Mutations in a minibinder against a YdhG-like domain-containing protein

The target was a YdhG-like domain-containing protein from the Bacteroidota/Chlorobiota group.

Target sequence: MAGLATKETERSVQDYIASLENNSKQADSQEILKLMKEVTGYEPKVWGNDKVPNFLIGFGKYKYHRKGSKEEFEWFNVGFAPRKSKLTVYLTFDINEEKKLLDKLGKCKWGKGCLYINKLSDINLPVLKQLVVKSKNAKWH

Starting binder sequence: FMPHTLEELLQHEVEGDLLFDDESNESLIRKIIEEEFAKEFGRKGLKIIYSFLESFIEKYKDDPDPSIAEKAKRMKEFVEELLQ

Here is the predicted structure of the unmutated complex.
């Protein structure tokens, strides 16, 4: 089944951050934005789809094809999404490869390609930077 | 698994909410599933999130925080209702 593709958009990153519900989320977003911009050297972009506004902020871009599809897809090398209940960091490698870093990262949860963070003050930022460096040089495909 | 489509992205968002959120966000997650998975992706999309929830429950069944698996079980029951 083909889903609704998430794509790079022309939306303003700063307008998106300014639209967030609270100042704490805005401040954490500005801090992680700065961290990812410094580490990657990429300009941040807002990512989303045509139908449902579920935006992310991504750094870098690569294109790929899925098996059995003529459609070209795109994704970012690293990104984040400030959500109501959490701040999600999107990485492009299996985070379980870095168990030693995860043990030092601070208070968070994770899936295969995502870190789930309550607030950045819970996080060891130098360790997060190392994960961002790895993601900058990685692609899932 | 990369969250490159809306359905894959929403699956990762559900995972994050189950891991970190309290019951106050449960209604938001249900609305996302009903409005974005059921309406946009139909029965096939609902089966994808159902399978994800089964794997998630198994992964967290012995977690020190029993509410993680409990929230996922309630969410799976909701998806089952939508599949009926």
């Amino acid at each position: 089944m083909a889903g609704l593709a998430t794509k790079e958009t022309e939306r303003s990153v700063q307008d998106y951050i300014a639209s967030l519900e609270n100042n704490s989320k805005q401040a954490d977003s500005q801090e992680i934005l700065k961290l990812m911009k410094e580490v990657t050297g990429y300009e941040p972009k807002v990512w989303g789809n045509d139908k449902v506004p579920n935006f992310l902020i991504g750094f870098g871009k690569y294109k790929y094809h899925r098996k059995g599809s003529k459609e070209e897809f795109e994704w970012f090398n690293v990104g984040f999404a400030p959500r109501k209940s959490k701040l999600t960091v999107y990485l492009t490698f299996d985070i379980n490869e870095e168990k030693k870093l995860l043990d030092k990262l601070g208070k968070c949860k994770w899936g295969k390609g995502c870190l789930y963070i309550n607030k950045l003050s819970d996080i060891n930022l130098p360790v997060l930077k190392q994960l961002v460096v790895k993601s900058k040089n990685a692609k899932w495909h | 698994f990369m969250p490159h489509t809306l359905e894959e992205l929403l699956q990762h968002e559900v995972e994050g909410d189950l891991l970190f959120d309290d019951e106050s966000n449960e209604s938001l997650i249900r609305k996302i599933i009903e409005e974005e998975f059921a309406k946009e992706f139909g029965r096939k999309g609902l089966k994808i999130i159902y399978s994800f929830l089964e794997s998630f429950i198994e992964k967290y069944k012995d977690d020190p925080d029993p509410s993680i698996a409990e929230k996922a079980k309630r969410m799976k029951e909701f998806v089952e209702e939508l599949l009926q």

Every structure and binding outcome described here was predicted by computation, and none was measured.

(1) H4Q with E15R scored below the starting design, which remained the reference, the best design so far. The mutations put an amide in the binder's N-terminal loop and reversed a charge in helix 1. Neither design could be placed reliably on the target, so contacts offered no explanation.

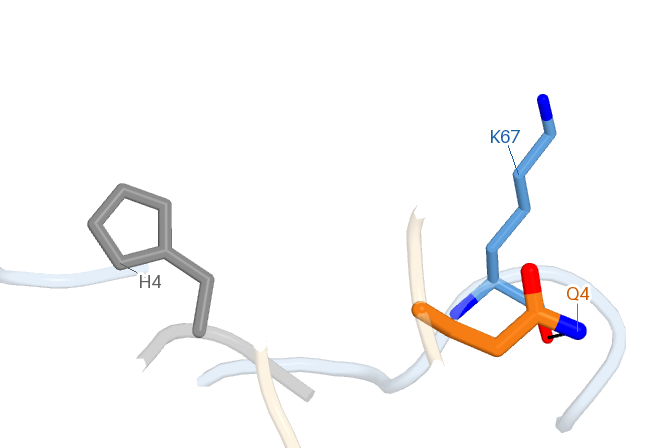
H4Q near target Lys67, with the old binder overlaid on the new pose, the old side chain gray, the new one orange and target residues blue. These views use one predicted model apiece and draw its polar contacts as dashes; only those that persist from model to model count as bonds in the text.

(2) M2I was predicted to weaken binding. A flexible hydrophobic side chain in the binder's N-terminal loop became a stiffer, branched one, but the binding mode stayed too uncertain to interpret.

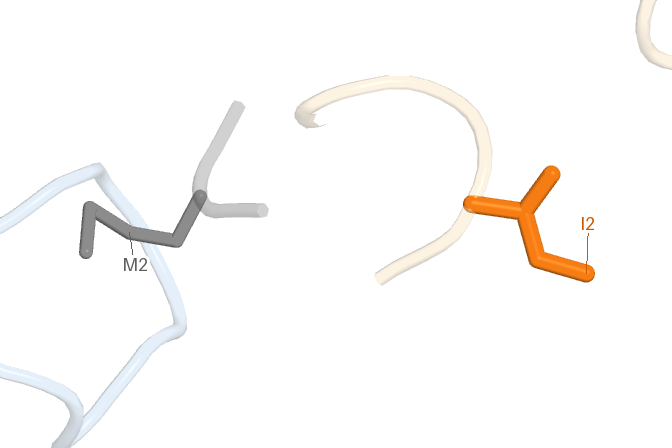
M2I in overlay, with no target residue close enough to draw.

(3) H4M was less likely to bind, by the model. Hydrophobic methionine, like polar glutamine before it, replaced binder His4 without producing a dependable pose.

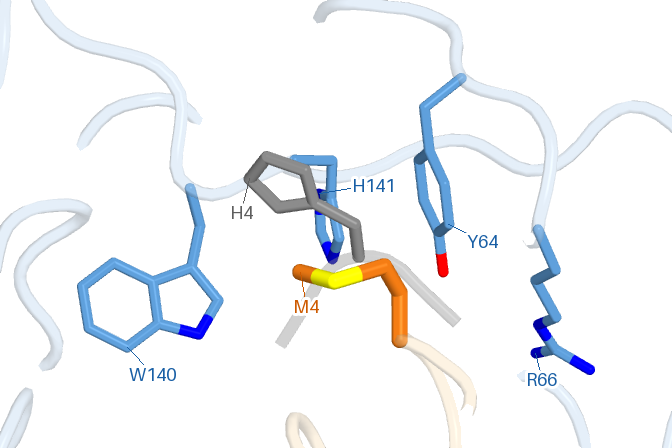
H4M in overlay, with target Tyr64, Arg66, Trp140 and His141.

(4) E36A with E40R scored below the reference. Binder helix 2 lost two negative charges and gained a positive one, but its contacts remained unresolved, and the starting design was retained.

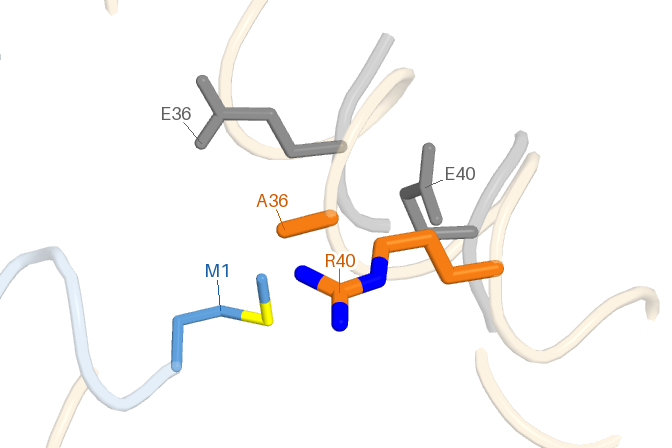
E40R and E36A in overlay, with target Met1.

(5) D17M with F20S was predicted to improve binding and became the reference. The binder now took a defined pose, with its loop residue Ser20 hydrogen-bonded to target Asn118 and its Met17 only grazing target Ser85 and Lys86. A small hydroxyl group may have suited this polar patch better than a phenyl ring, although neither mutation was tested alone.

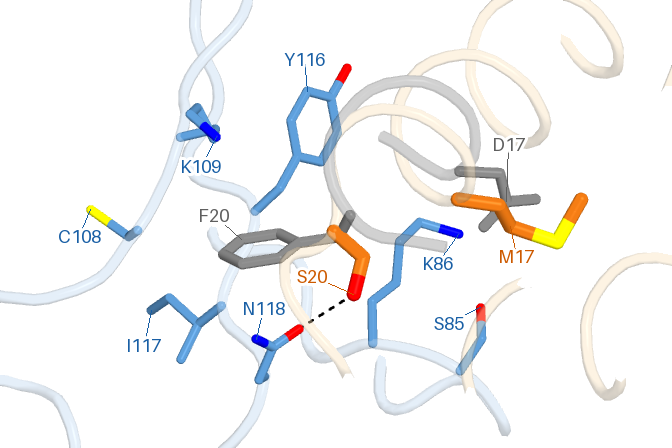
F20S and D17M, with target residues including Ser85, Lys86 and Asn118.

(6) E13I with M17L was predicted to bind far worse. Binder Glu13, in helix 1, had formed salt bridges with target Arg83 and Lys86 and a hydrogen bond to target Asn54, whereas binder Met17 had made little contact. The candidate had no reliable pose. Loss of the carboxylate beside two positive charges was the likelier cause, though the pairing left this unproven.

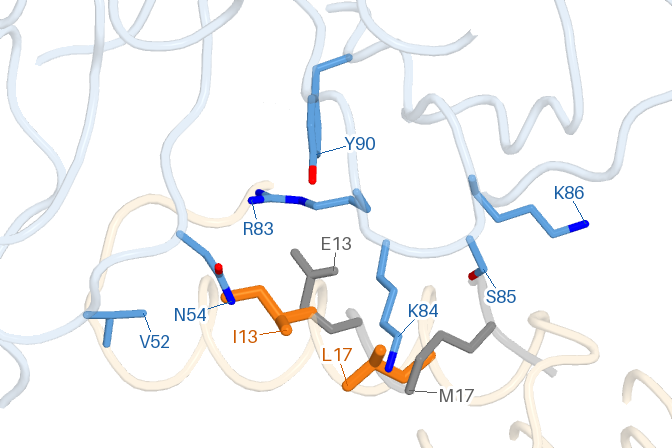
E13I and M17L, with target residues including Asn54, Arg83 and Lys86.

(7) M2Y was predicted to impair binding. Binder Met2 had rested against target Tyr64 and Trp75, while the tyrosine lay against target Arg66 and His141 in a shifted pose. Binder His4 also lost its backbone hydrogen bond with target Leu4. The rigid ring perhaps fitted the aromatic surface less readily than flexible methionine.

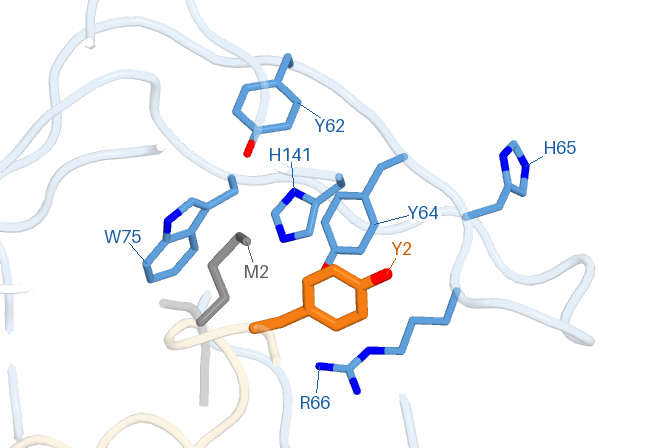
M2Y, with target residues including Tyr64, Arg66, Trp75 and His141.

(8) E8R with E36R scored below the reference. Binder Glu8 and Glu36 had formed salt bridges with target Arg66 and Lys84, respectively. The pose moved, leaving binder Arg8 without a consistent partner and binder Arg36 just brushing target Val52 and Pro53. Either charge reversal could have been responsible.

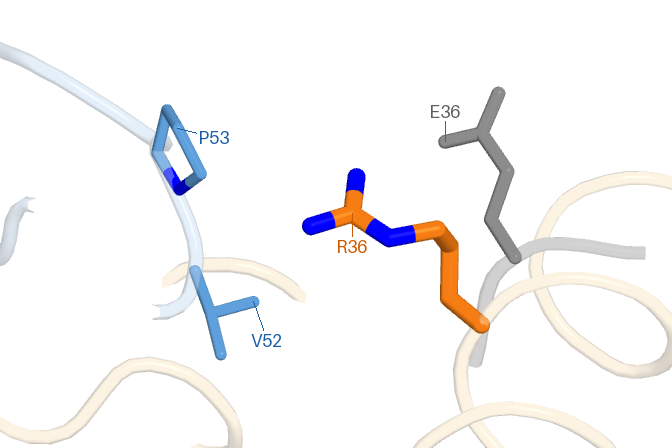
E36R in overlay, with target Val52 and Pro53.

(9) E40D scored about level with the reference and was not kept. Both acids, in binder helix 2, scarcely reached target Pro53, consistent with a peripheral position where shortening the side chain mattered little.

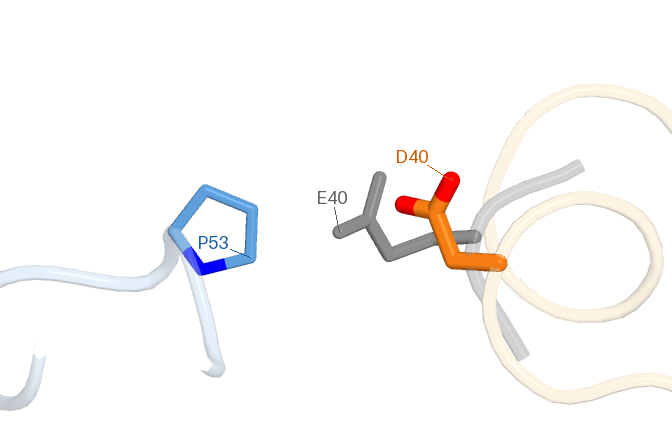
E40D, with target Pro53.

(10) L6D with M17D was predicted to strengthen binding greatly and became the reference. Binder Leu6, at the start of helix 1, had leaned on target Met1. Its replacement hydrogen-bonded to target Thr6 and Asn49 and to the backbone of target Ala5 and Thr6, while its own backbone paired with target Gly3. Binder Asp17, the starting residue restored, replaced a marginal contact with a hydrogen bond to target Ser85 and a salt bridge with target Lys86. Both carboxylates thus found complementary polar partners, but their contributions could not be separated.

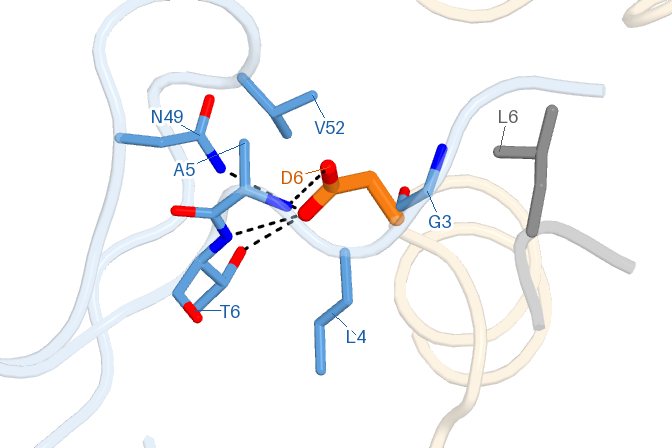
L6D in overlay, with target residues including Gly3, Ala5, Thr6 and Asn49.

(11) P3M with G16W was far less likely to bind, by the model. Binder Pro3 had contacted target Leu4 and Trp75 and hydrogen-bonded through its backbone to target Tyr64, while binder Gly16 lay just within reach of target Lys86 and Tyr116. No trustworthy pose remained. Lost loop rigidity or crowding by tryptophan might have accounted for this.

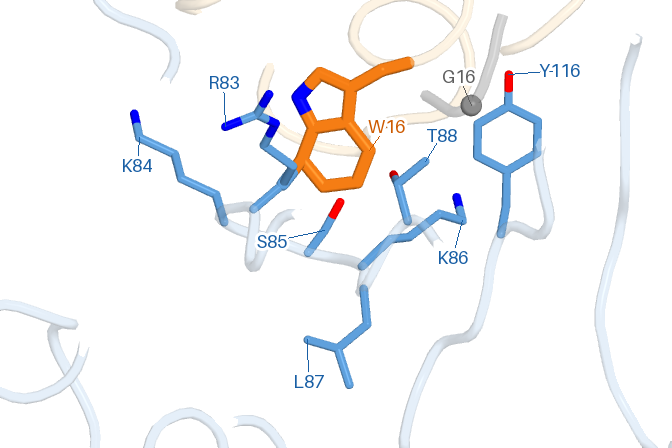
G16W, with target residues including Arg83, Lys86 and Tyr116.

(12) G16E with E40D scored far below the reference. Binder Glu16 gained a salt bridge with target Arg83 and hydrogen bonds to target Thr88 and Tyr90, but the pose shifted and binder Asp6 lost its backbone bond with target Gly3. Binder residue 40 also left target Lys51. Since E40D alone had been neutral in an earlier reference, added bulk at position 16 was the likelier cause, despite its new contacts.

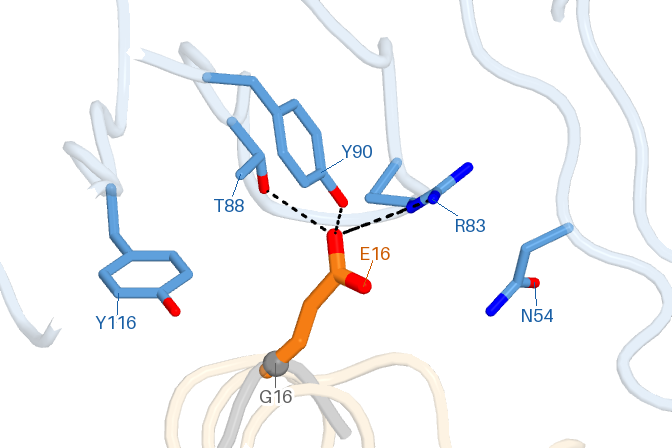
G16E in overlay, with target residues including Arg83, Thr88 and Tyr90.

(13) N25S was predicted to bind better and was carried forward. Binder Asn25, in helix 2, had skimmed target Ser85. The serine made no persistent contact, but binder Asp22 now settled against that target residue. The smaller side chain may have helped indirectly, by letting the neighbouring loop approach.

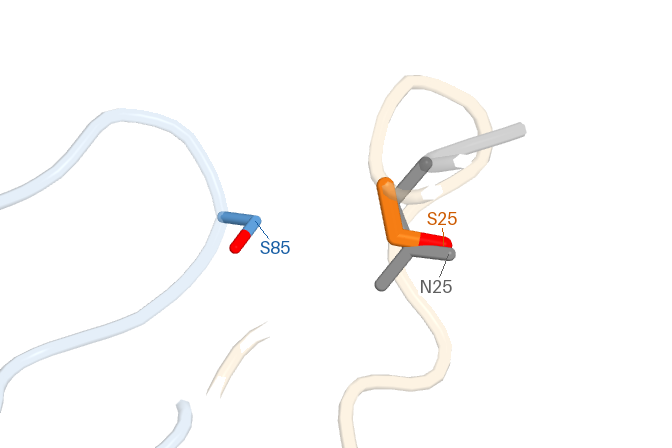
N25S, with target Ser85.

(14) H12A with E40V left predicted binding about unchanged and was not adopted. Binder Ala12 lost the histidine's contact with target Cys114 but kept the backbone hydrogen bond to target Tyr116. Binder Val40, like the glutamate, hardly met target Lys51. Neither original side chain appeared essential.

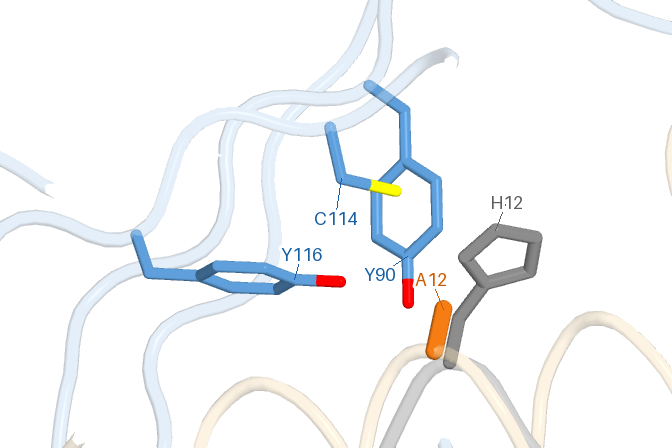
H12A, with target Tyr90, Cys114 and Tyr116.

(15) L9Q with L28H was predicted to weaken binding sharply. Binder Gln9 kept the leucine's contacts with target Thr6 and Trp75 and added a hydrogen bond to the threonine, while binder His28 lost the packing against target Lys84. The pose changed, and binder Pro3 lost contacts with target Tyr64 and Trp75. Either leucine may have supplied nonpolar surface that a polar residue could not replace.

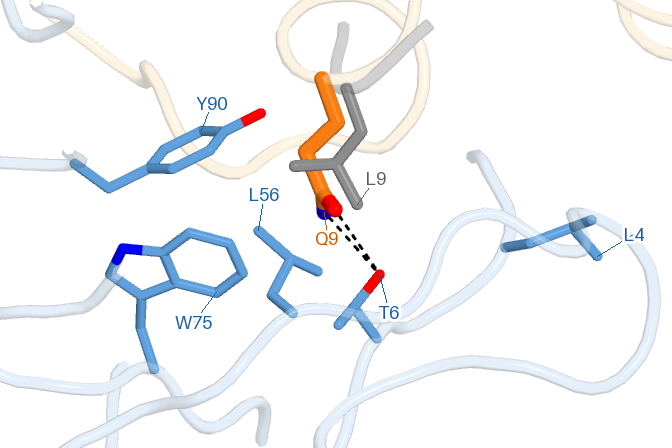
L9Q, with target residues including Thr6, Leu56 and Trp75.

(16) T5V scored far below the reference. Binder Thr5, just before helix 1, had touched target Ala2. The valine instead lay against target Tyr64 and Trp75 in an altered pose, and binder Met2 and Pro3 lost contacts with that tyrosine. Because threonine and valine are similar in size, the result pointed to the lost hydroxyl, whose absence may have favored a competing hydrophobic arrangement.

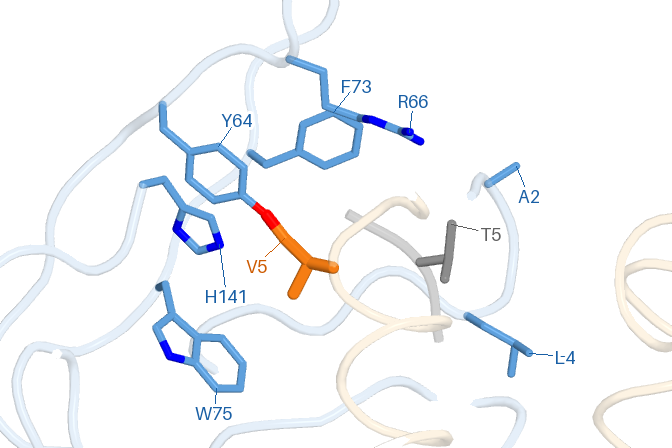
T5V, with target residues including Ala2, Tyr64 and Trp75.

(17) L9F was predicted to bind worse. Binder Leu9 had contacted target Thr6 and Trp75, whereas the phenylalanine reached target Asn54, Leu56, Trp75 and Tyr90. Binder Glu13, however, no longer packed against target Arg83, suggesting that the larger ring disturbed the adjacent charged site.

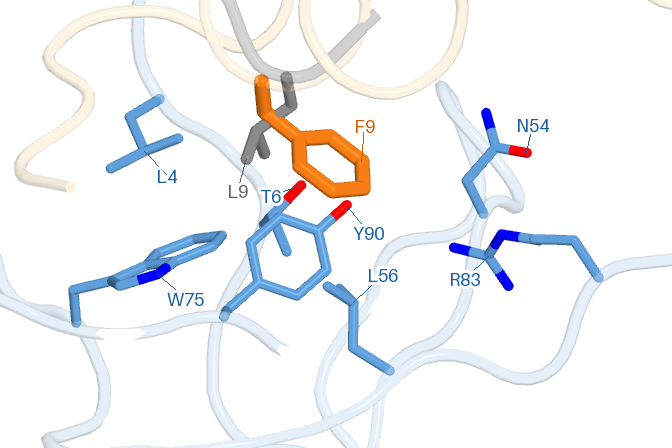
L9F, with target residues including Asn54, Leu56, Trp75, Arg83 and Tyr90.

The best design overall was candidate 13. It differed from the start by L6D, F20S and N25S, was predicted to bind far better, and had a confidently modelled interface.

Final binder sequence: FMPHTDEELLQHEVEGDLLSDDESSESLIRKIIEEEFAKEFGRKGLKIIYSFLESFIEKYKDDPDPSIAEKAKRMKEFVEELLQ

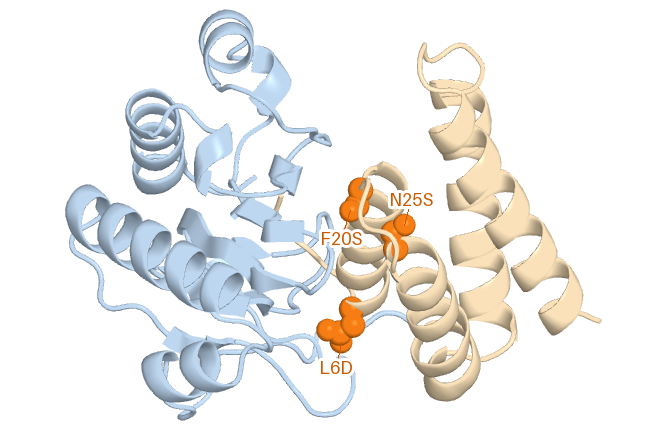
The final complex, with the target pale blue, the binder pale orange and side chains that differ from the start as orange spheres.

The predictions favored a binder with acidic side chains along helix 1: Asp6 for the target's N-terminal backbone and Thr6, Glu13 for target Arg83 and Lys86, and Asp17 for target Ser85 and Lys86, although each was changed only alongside another position. They also favored moderately sized nonpolar residues, binder Met2, Pro3 and Leu9, against the aromatic surface around target Tyr64 and Trp75, with polar Thr5 retained in the binder loop. Near target Lys84 to Lys86, the preferred binder had small residues, Gly16, Ser20 and Ser25, together with nonpolar Leu28. Binder positions 12 and 40 tolerated the mutations tried in otherwise unchanged designs.

The predictions disfavored aromatic rings at binder positions 2 and 9 and valine at 5. Paired mutations also argued, less directly, against bulk at 16, loss of the acid at 13 and positive charge at 8 or 36. New local contacts did not improve predicted binding when they came at the expense of the established pose.